The target is the transcription and mRNA export factor SUS1 from Malassezia.

Target sequence: MSDVVSNESCEELLNQLHQRLIATGEWSTLLLHLRRMLEESEWDVQLRQRAEREAQSQDALHLPTLVSKLGPFAQETIPESVREAITAQLRSFLDRNLEDA

Starting antibody Fv: VH: QVQLQQSGPELVRPGVSVKISCKGSGYDFTDYFMHWVKQSHAESLEWIGVIFPGIALTNYNQKFKDKATMTVDISSSTAYLELARLTSEDSAIYYCARRVLGPKYKYYWGQGTLVTVSS VL: DIVMTQTPKFLLVSAGDKVTITCKASQSVNPILTWYQQKPGQSPKLLIYYASKRAAGVPDRFTGSGYGTDFTFTISTVQAEDLAVYFCQQGSIDTRTFGGGTKVEIK

Co-folded model of the target and the binder:
Amino acid sequence: MSDVVSNESCEELLNQLHQRLIATGEWSTLLLHLRRMLEESEWDVQLRQRAEREAQSQDALHLPTLVSKLGPFAQETIPESVREAITAQLRSFLDRNLEDA
Amino acid sequence: QVQLQQSGPELVRPGVSVKISCKGSGYDFTDYFMHWVKQSHAESLEWIGVIFPGIALTNYNQKFKDKATMTVDISSSTAYLELARLTSEDSAIYYCARRVLGPKYKYYWGQGTLVTVSS
Amino acid sequence: DIVMTQTPKFLLVSAGDKVTITCKASQSVNPILTWYQQKPGQSPKLLIYYASKRAAGVPDRFTGSGYGTDFTFTISTVQAEDLAVYFCQQGSIDTRTFGGGTKVEIK
Repeated sequence: MSDVVSNESCEELLNQLHQRLIATGEWSTLLLHLRRMLEESEWDVQLRQRAEREAQSQDALHLPTLVSKLGPFAQETIPESVREAITAQLRSFLDRNLEDA
Repeated sequence: QVQLQQSGPELVRPGVSVKISCKGSGYDFTDYFMHWVKQSHAESLEWIGVIFPGIALTNYNQKFKDKATMTVDISSSTAYLELARLTSEDSAIYYCARRVLGPKYKYYWGQGTLVTVSS
Repeated sequence: DIVMTQTPKFLLVSAGDKVTITCKASQSVNPILTWYQQKPGQSPKLLIYYASKRAAGVPDRFTGSGYGTDFTFTISTVQAEDLAVYFCQQGSIDTRTFGGGTKVEIK
């Protein structure tokens, strides 16, 4: 019972945070920075190359299987500096906006 | 047109600091990483680190983290590299560089800044 | 840390010869490898990115190949203007490592 209520409260808080990021215009800035950092790290190239190898290893391409194998790879290969940068931007946003609440 | 214009040569005494600059023009300076590279001689390139000017994010080669400090001035679209406690081993050409993504994939390099540490 | 071992360090060749340069990485770099040319008195110039793709304006005689730890750069028919030092480089924004360079001289 409490776990279900906690999950719903967490999702509601995340949605409220997301809407506030949109309303302030900082969501677009965050996404732009994330995209640039991932592109410059060549994370997207590595992911594409892994996807191509995985697809070639399958006798018949099965998209859900491909996606399920790529998801963990994509998450595990995000560069540490990109994670730290986005976290710092989010923390700065929270610090500026929690004091208003 | 993308240009990276570096400051002129520096002749400095051992033990002091030097700060060299790299002015980026022809692109949105805050949206792209800027790299710094040391060339001690014709066959020796070493990566110093990278800065993302929009949030001043830095990532240093561990070899240089006690030697080099990277900063930016967004209003002038200028990146800076400061080298501390100079020795003769710091005598080198220092380059700034950035990448252009897309169908015409390119790296732009500054012209280099010669730093000479007199004995 | 990834070490890039580039060989040979020096080549003296005649115009028209084939030049082959190799880089070996101490760990897999998963074909994100770059080759630069640096002519005397100039900044480095990008020739090859993603191990095998030529940059815009780079002549067909320059090729790259390789995957994992072993990478090869080739000049099929060397010309006098190819006198330079050539470098491989791996990495992106977390680490970057250059090979030790190969000086190519033309007789």

Every structure and binding outcome here comes from prediction, and none has been measured.

## Mutant 1

With H:Ile55→Leu/H:Tyr105→Glu/L:Asn30→Ser/L:Ile93→Ser, predicted binding is much weaker, so the starting design remains the baseline. (H: and L: mark the heavy and light chains, each numbered sequentially; unprefixed residues belong to SUS1.)

In the baseline, H:Tyr105 in CDR-H3 hydrogen-bonds to Glu42, which a glutamate might repel. The mutant has no reliable pose, however, so the other swaps cannot be cleared.

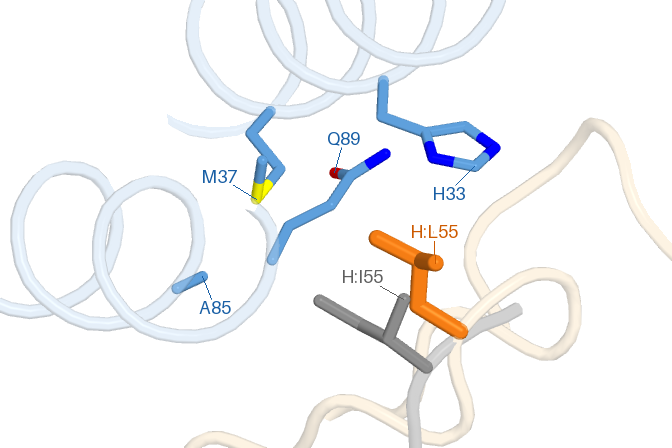
H:Ile55→Leu near Met37, Ala85 and Gln89, with the old side chain gray, the new one orange and target residues blue. Throughout, dashed lines are the polar contacts of just the one model drawn; the text goes by what most predictions agree on, which may be fewer bonds.

## Mutant 2

H:Thr30→Ala/H:Leu101→Phe improves predicted binding and becomes the baseline.

H:Phe101 in CDR-H3 rests against Glu39 and Glu40 as leucine did, perhaps offering a broader surface. Neither residue at H:30 makes steady contact, but its CDR-H1 neighbors H:Asp31 and H:Tyr32 gain hydrogen bonds to Arg36, while H:Phe33 loses its backbone bond to Glu40. Either swap could be responsible.

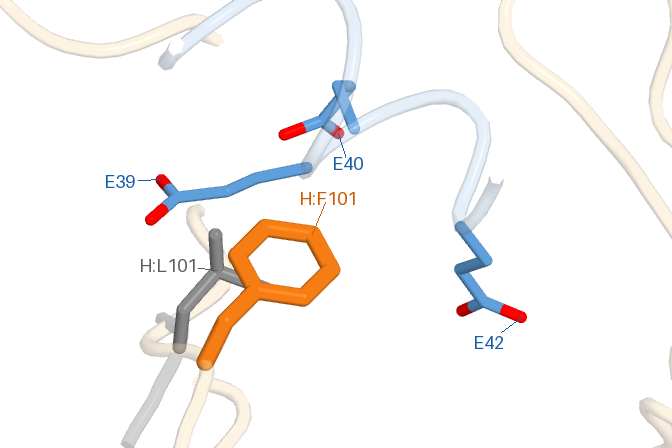
H:Leu101→Phe beside Glu39, Glu40 and Glu42.

## Mutant 3

H:Tyr32→Asp/H:Phe33→Arg/H:Ile55→Gln/H:Tyr105→Arg sharply reduces predicted binding and is dropped.

No convincing complex emerges. The baseline's H:Tyr32 and H:Phe33 together cover Arg36, Met37 and Glu40. The new charges look complementary to that patch, but may be poor substitutes for aromatic packing.

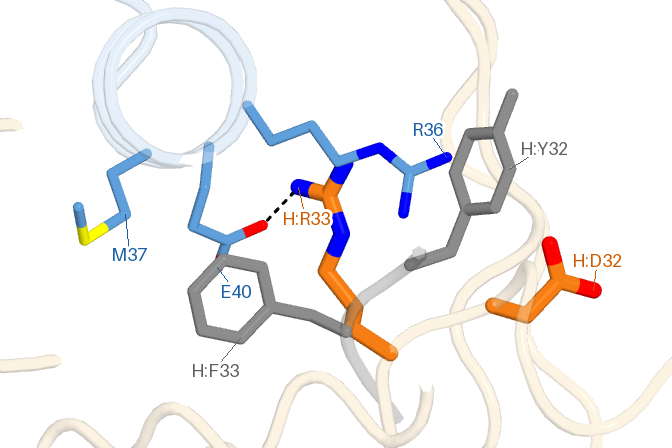
H:Tyr32→Asp/H:Phe33→Arg with Arg36, Met37 and Glu40.

## Mutant 4

After H:Asp31→Tyr/H:Arg99→His, predicted binding is far weaker, and the baseline stands.

H:Arg99 in CDR-H3 forms salt bridges with Glu40 and Glu42, which a shorter, mostly neutral histidine probably cannot sustain. With the pose unresolved, crowding from tyrosine near Leu32 is also possible.

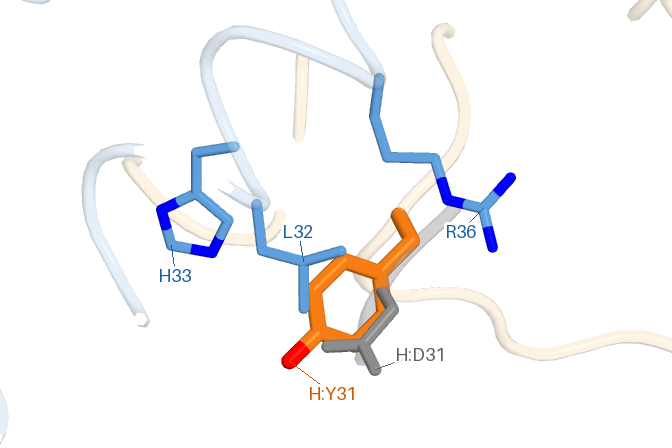
H:Asp31→Tyr near Leu32, His33 and Arg36.

## Mutant 5

H:Tyr32→Phe/H:Leu57→Ile/L:Ile32→Met reduces predicted binding and is not kept.

H:Phe32 still leans on Arg36 but lacks the hydroxyl that hydrogen-bonded to it. In CDR-L1, L:Met32 retains Glu42 and Val45 but loses Gln46. Either loss could matter, whereas H:Ile57 preserves the Ala85 contact.

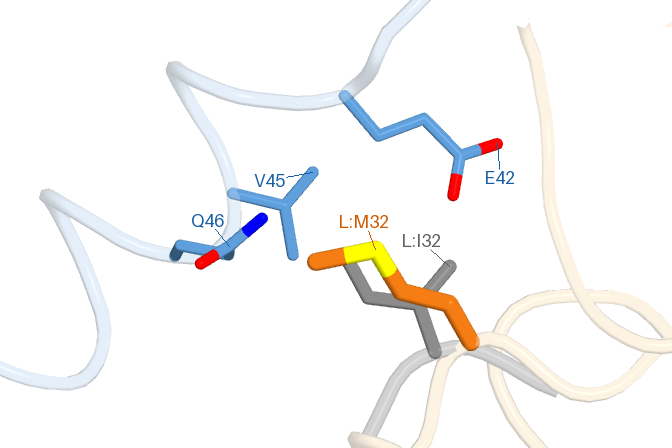
L:Ile32→Met beside Glu42, Val45 and Gln46.

## Mutant 6

H:Ile55→Val/L:Asn30→Phe/L:Tyr50→Phe makes predicted binding much weaker, leaving the baseline in place.

Phenylalanine cannot reproduce the hydrogen bond from L:Asn30 to Gln46. The other swaps trim the side chain against Gln89 and remove a CDR-L2 hydroxyl near Glu42. No dependable pose shows which matters most.

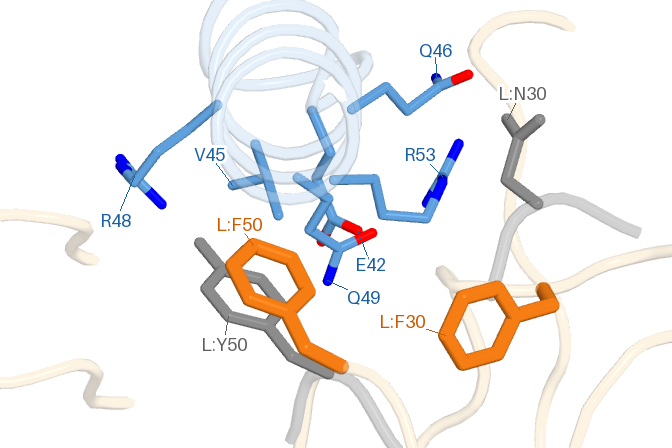
L:Asn30→Phe/L:Tyr50→Phe laid onto the baseline pose, near Glu42, Val45 and Gln46.

## Mutant 7

With H:Phe33→Leu/H:Phe52→Met/L:Ile32→Lys, predicted binding is greatly reduced, and the swaps are discarded.

The antibody cannot be placed with confidence. The original CDR-H1 and CDR-H2 rings lie along the helix from His33 to Glu40, where nonaromatic replacements may fit less snugly. Lysine also brings a charge beside nonpolar Val45.

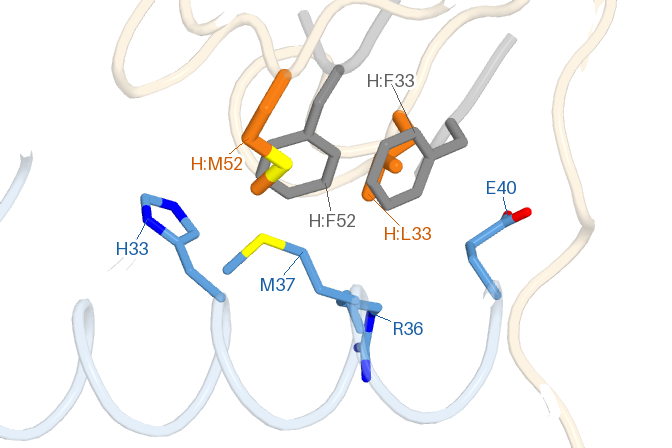
H:Phe33→Leu/H:Phe52→Met with His33, Arg36, Met37 and Glu40.

## Mutant 8

H:Phe52→Tyr/H:Phe101→Leu/L:Ile32→Gly/L:Arg96→Thr gives stronger predicted binding and a new baseline.

H:Tyr52 keeps a ring against His33, adds a hydrogen bond to it and touches Met37. The other swaps shed contacts: H:Leu101 loses Glu39, L:Gly32 has no steady partner, and L:Thr96 gives up a salt bridge to Glu40. Tyrosine is a plausible source of the gain, though it is not tested alone.

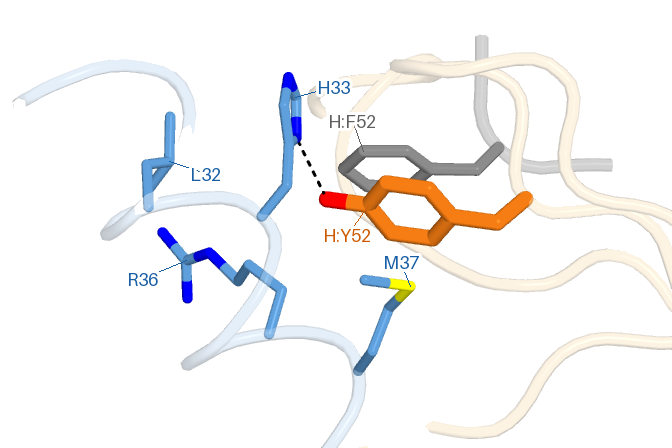
H:Phe52→Tyr beside His33, Arg36 and Met37.

## Mutant 9

For H:Tyr32→Ser/H:Phe33→Leu/H:Tyr52→Leu/H:Ile55→Phe, predicted binding is far weaker, so the baseline holds.

These swaps remove the rings facing His33, Met37 and Glu40, along with the hydroxyl bonded to His33. A new ring at H:55 apparently cannot compensate, and no trustworthy pose results.

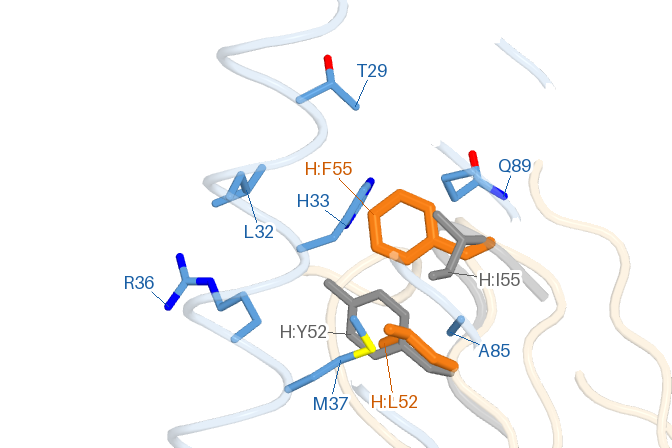
H:Tyr52→Leu/H:Ile55→Phe overlaid on the baseline pose, near His33, Met37 and Gln89.

## Mutant 10

H:Phe33→Tyr/H:Tyr52→Phe/H:Leu101→Ile/L:Ile93→Thr greatly reduces predicted binding and is set aside.

H:52 loses the hydroxyl that reaches His33, while H:33 gains one that may not fit against Met37 and Glu40. Threonine also shortens the CDR-L3 side chain touching Ser41 and Pro79. Without a clear pose, these remain guesses.

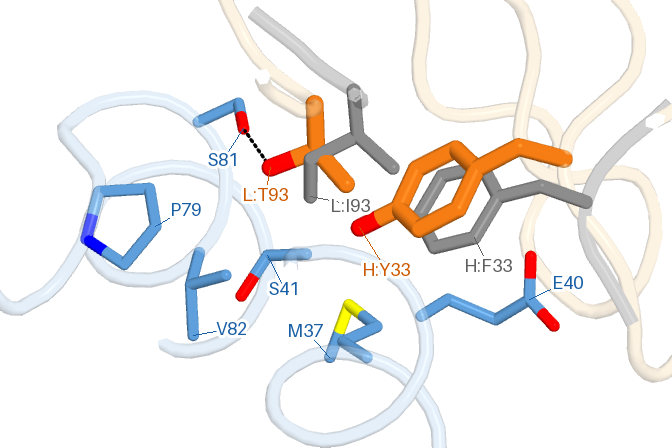
H:Phe33→Tyr/L:Ile93→Thr with Met37, Glu40, Ser41 and Pro79.

## Mutant 11

With H:Ile55→Leu/H:Leu57→Tyr/H:Leu101→Phe, predicted binding is improved, and all three swaps carry forward.

In CDR-H2, H:Leu57 touched only Ala85. The longer tyrosine also reaches Ser81 and Glu84, hydrogen-bonding to the latter. H:Phe101 regains Glu39, while H:Leu55 keeps His33 and Gln89 but loses Met37. The broader aromatic coverage probably helps.

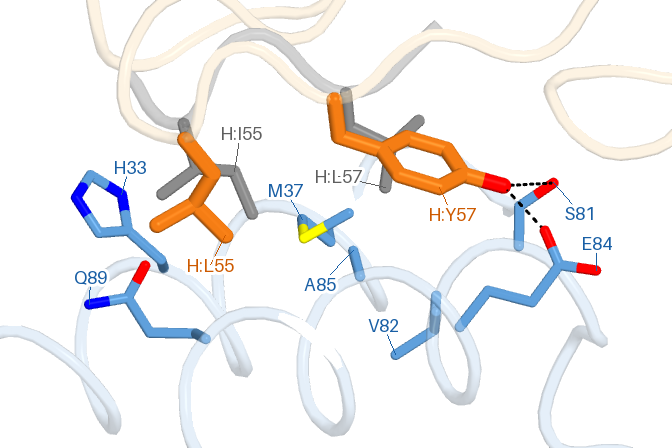
H:Ile55→Leu/H:Leu57→Tyr near His33, Ser81, Glu84, Ala85 and Gln89.

## Mutant 12

H:Asp31→Leu/H:Tyr105→Phe/L:Asn30→Ser makes predicted binding stronger and takes over as the baseline.

H:Asp31 only grazed the target. Leucine settles against Leu32 and Arg36 and hydrogen-bonds to Arg36 through its backbone, suggesting that this spot suits a nonpolar side chain. The other swaps change little in the contacts: H:Phe105 still just brushes Glu42, and L:Ser30 stays against Gln46.

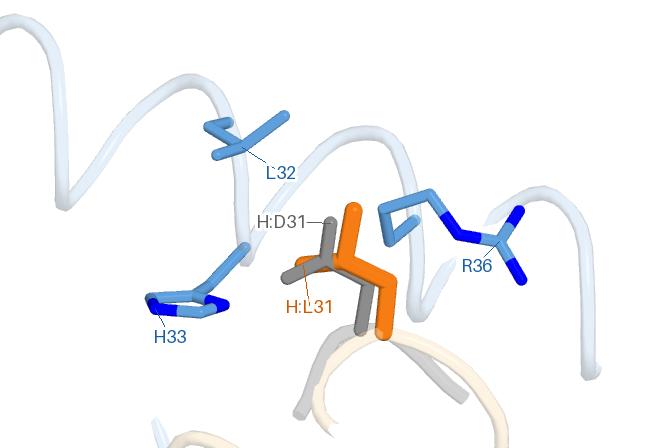
H:Asp31→Leu beside Leu32, His33 and Arg36.

## Mutant 13

H:Leu31→Phe/H:Phe105→His/L:Ser30→Ala/L:Asp94→Leu leaves predicted binding much weaker and is dropped.

L:Asp94 in CDR-L3 hydrogen-bonds to the backbones of Glu80 and Ser81 and to the Ser81 side chain. Leucine can only rest against Ser81, a likely cause of the decline. The H:Arg99 salt bridge to Glu42 also disappears and L:Ala30 scarcely reaches Gln46, although H:Phe31 adds contact with His33.

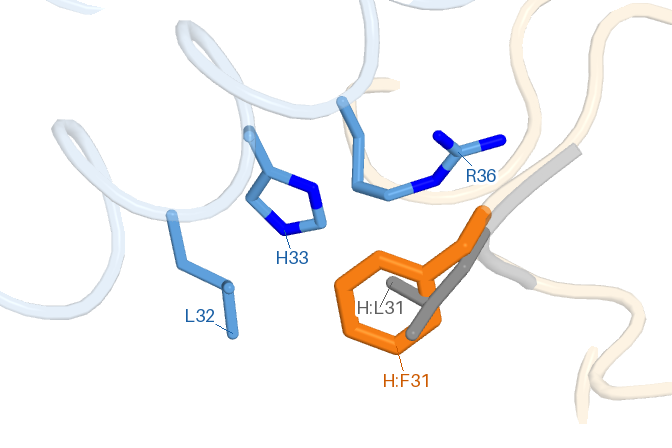
H:Leu31→Phe with Leu32, His33 and Arg36.

## Mutant 14

After H:Phe33→Asp/L:Ser30→Asn/L:Pro31→Ile, predicted binding is sharply reduced, and the baseline stays.

Aspartate replaces the ring on Met37 and Glu40 with a charge that Glu40 may repel. Losing L:Pro31 could also reshape CDR-L1 where it meets Glu42, Val45, Gln46 and Gln49. The pose is too uncertain to separate these effects.

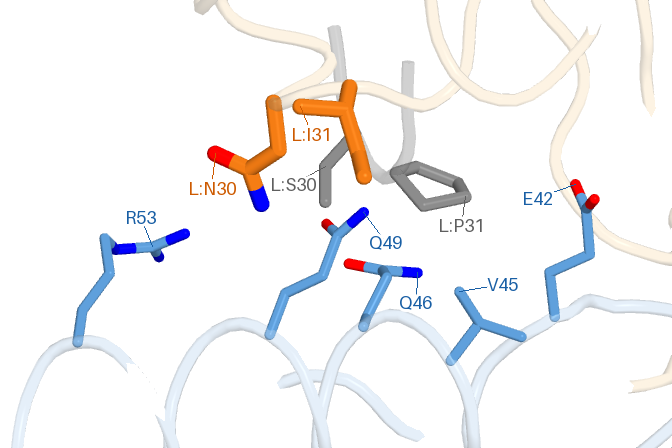
L:Ser30→Asn/L:Pro31→Ile laid onto the baseline pose, near Glu42, Val45, Gln46 and Gln49.

## Mutant 15

H:Tyr52→Trp/H:Leu55→Lys/L:Tyr50→Ile gives far weaker predicted binding and is not retained.

Both tyrosines combine packing with hydrogen bonding, H:Tyr52 to His33 and L:Tyr50 to Glu42. Losing them while adding a charge near His33 and Gln89 may explain why no credible pose appears.

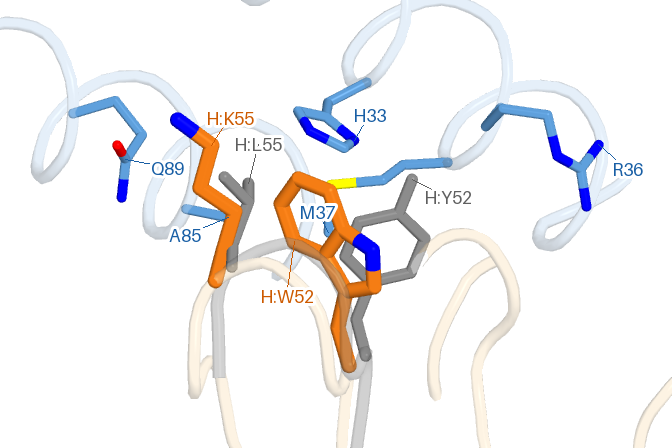
H:Tyr52→Trp/H:Leu55→Lys overlaid on the baseline pose, near His33, Met37 and Gln89.

## Mutant 16

With H:Leu55→Asp/L:Ile93→Val, predicted binding is greatly reduced, so neither swap is kept.

A short, charged aspartate probably cannot replace leucine's packing against His33 and Gln89. Valine is a milder change beside Ser41 and Ser81, but without a reliable pose it cannot be excused.

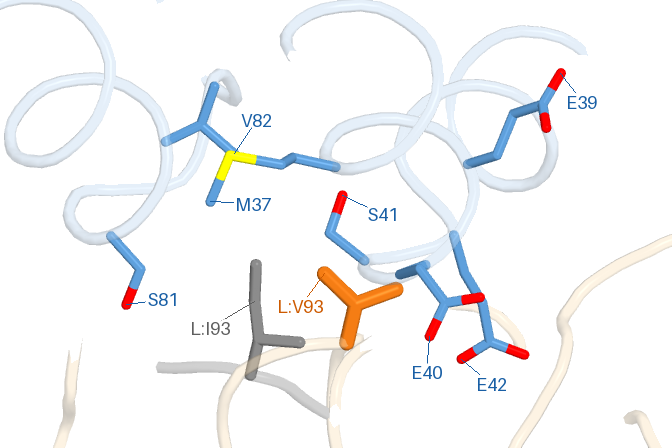
L:Ile93→Val near Ser41, Ser81 and Val82.

## Mutant 17

H:Tyr52→Trp/L:Ser30→Thr makes predicted binding much weaker, and the baseline stands.

Tryptophan still covers His33, Arg36 and Met37 but lacks the hydrogen bond to His33. Its bulk may also disturb its neighbors: H:Leu31 loses packing against Arg36, H:Phe33 its backbone bond to Glu40, and H:Tyr57 its packing against Ser81. L:Thr30 keeps the Gln46 contact.

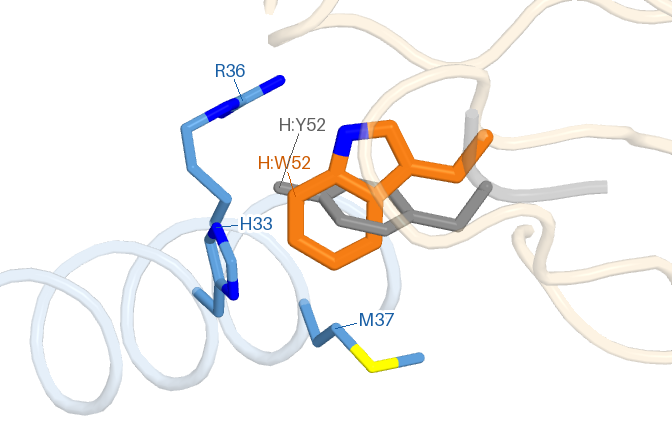
H:Tyr52→Trp beside His33, Arg36 and Met37.

## What SUS1 wants from a binder

Mutant 12 is the best design overall, with a confidently modeled interface and much stronger predicted binding than the start.

Final sequence: VH: QVQLQQSGPELVRPGVSVKISCKGSGYDFALYFMHWVKQSHAESLEWIGVIYPGLAYTNYNQKFKDKATMTVDISSSTAYLELARLTSEDSAIYYCARRVFGPKFKYYWGQGTLVTVSS VL: DIVMTQTPKFLLVSAGDKVTITCKASQSVSPGLTWYQQKPGQSPKLLIYYASKRAAGVPDRFTGSGYGTDFTFTISTVQAEDLAVYFCQQGSIDTTTFGGGTKVEIK

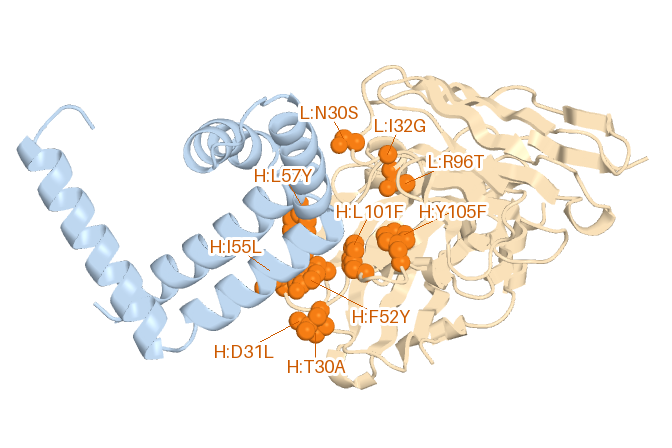
The final complex, with SUS1 pale blue, the antibody pale orange and side chains that differ from the start as orange spheres.

Along the helix from Leu32 to Glu40, the predictions favor nonpolar and aromatic packing: leucine at H:31, phenylalanine at H:33, leucine or isoleucine at H:55, and phenylalanine or leucine at H:101. They favor tyrosine where a hydroxyl can find a partner, at H:52 for His33, H:57 for Ser81 and Glu84, L:50 for Glu42, and possibly H:32 for Arg36. They also favor keeping H:Arg99 opposite Glu42, L:Asp94 at Glu80 and Ser81, and L:Pro31 against Val45 and Gln46.

The swaps to avoid are those that accompany weaker predicted binding: removing rings at H:32, H:33 or H:52, enlarging H:52 to tryptophan, placing charges at H:33 or H:55, and neutralizing H:99 or L:94. Every mutant combines several swaps, so each of these preferences is an inference.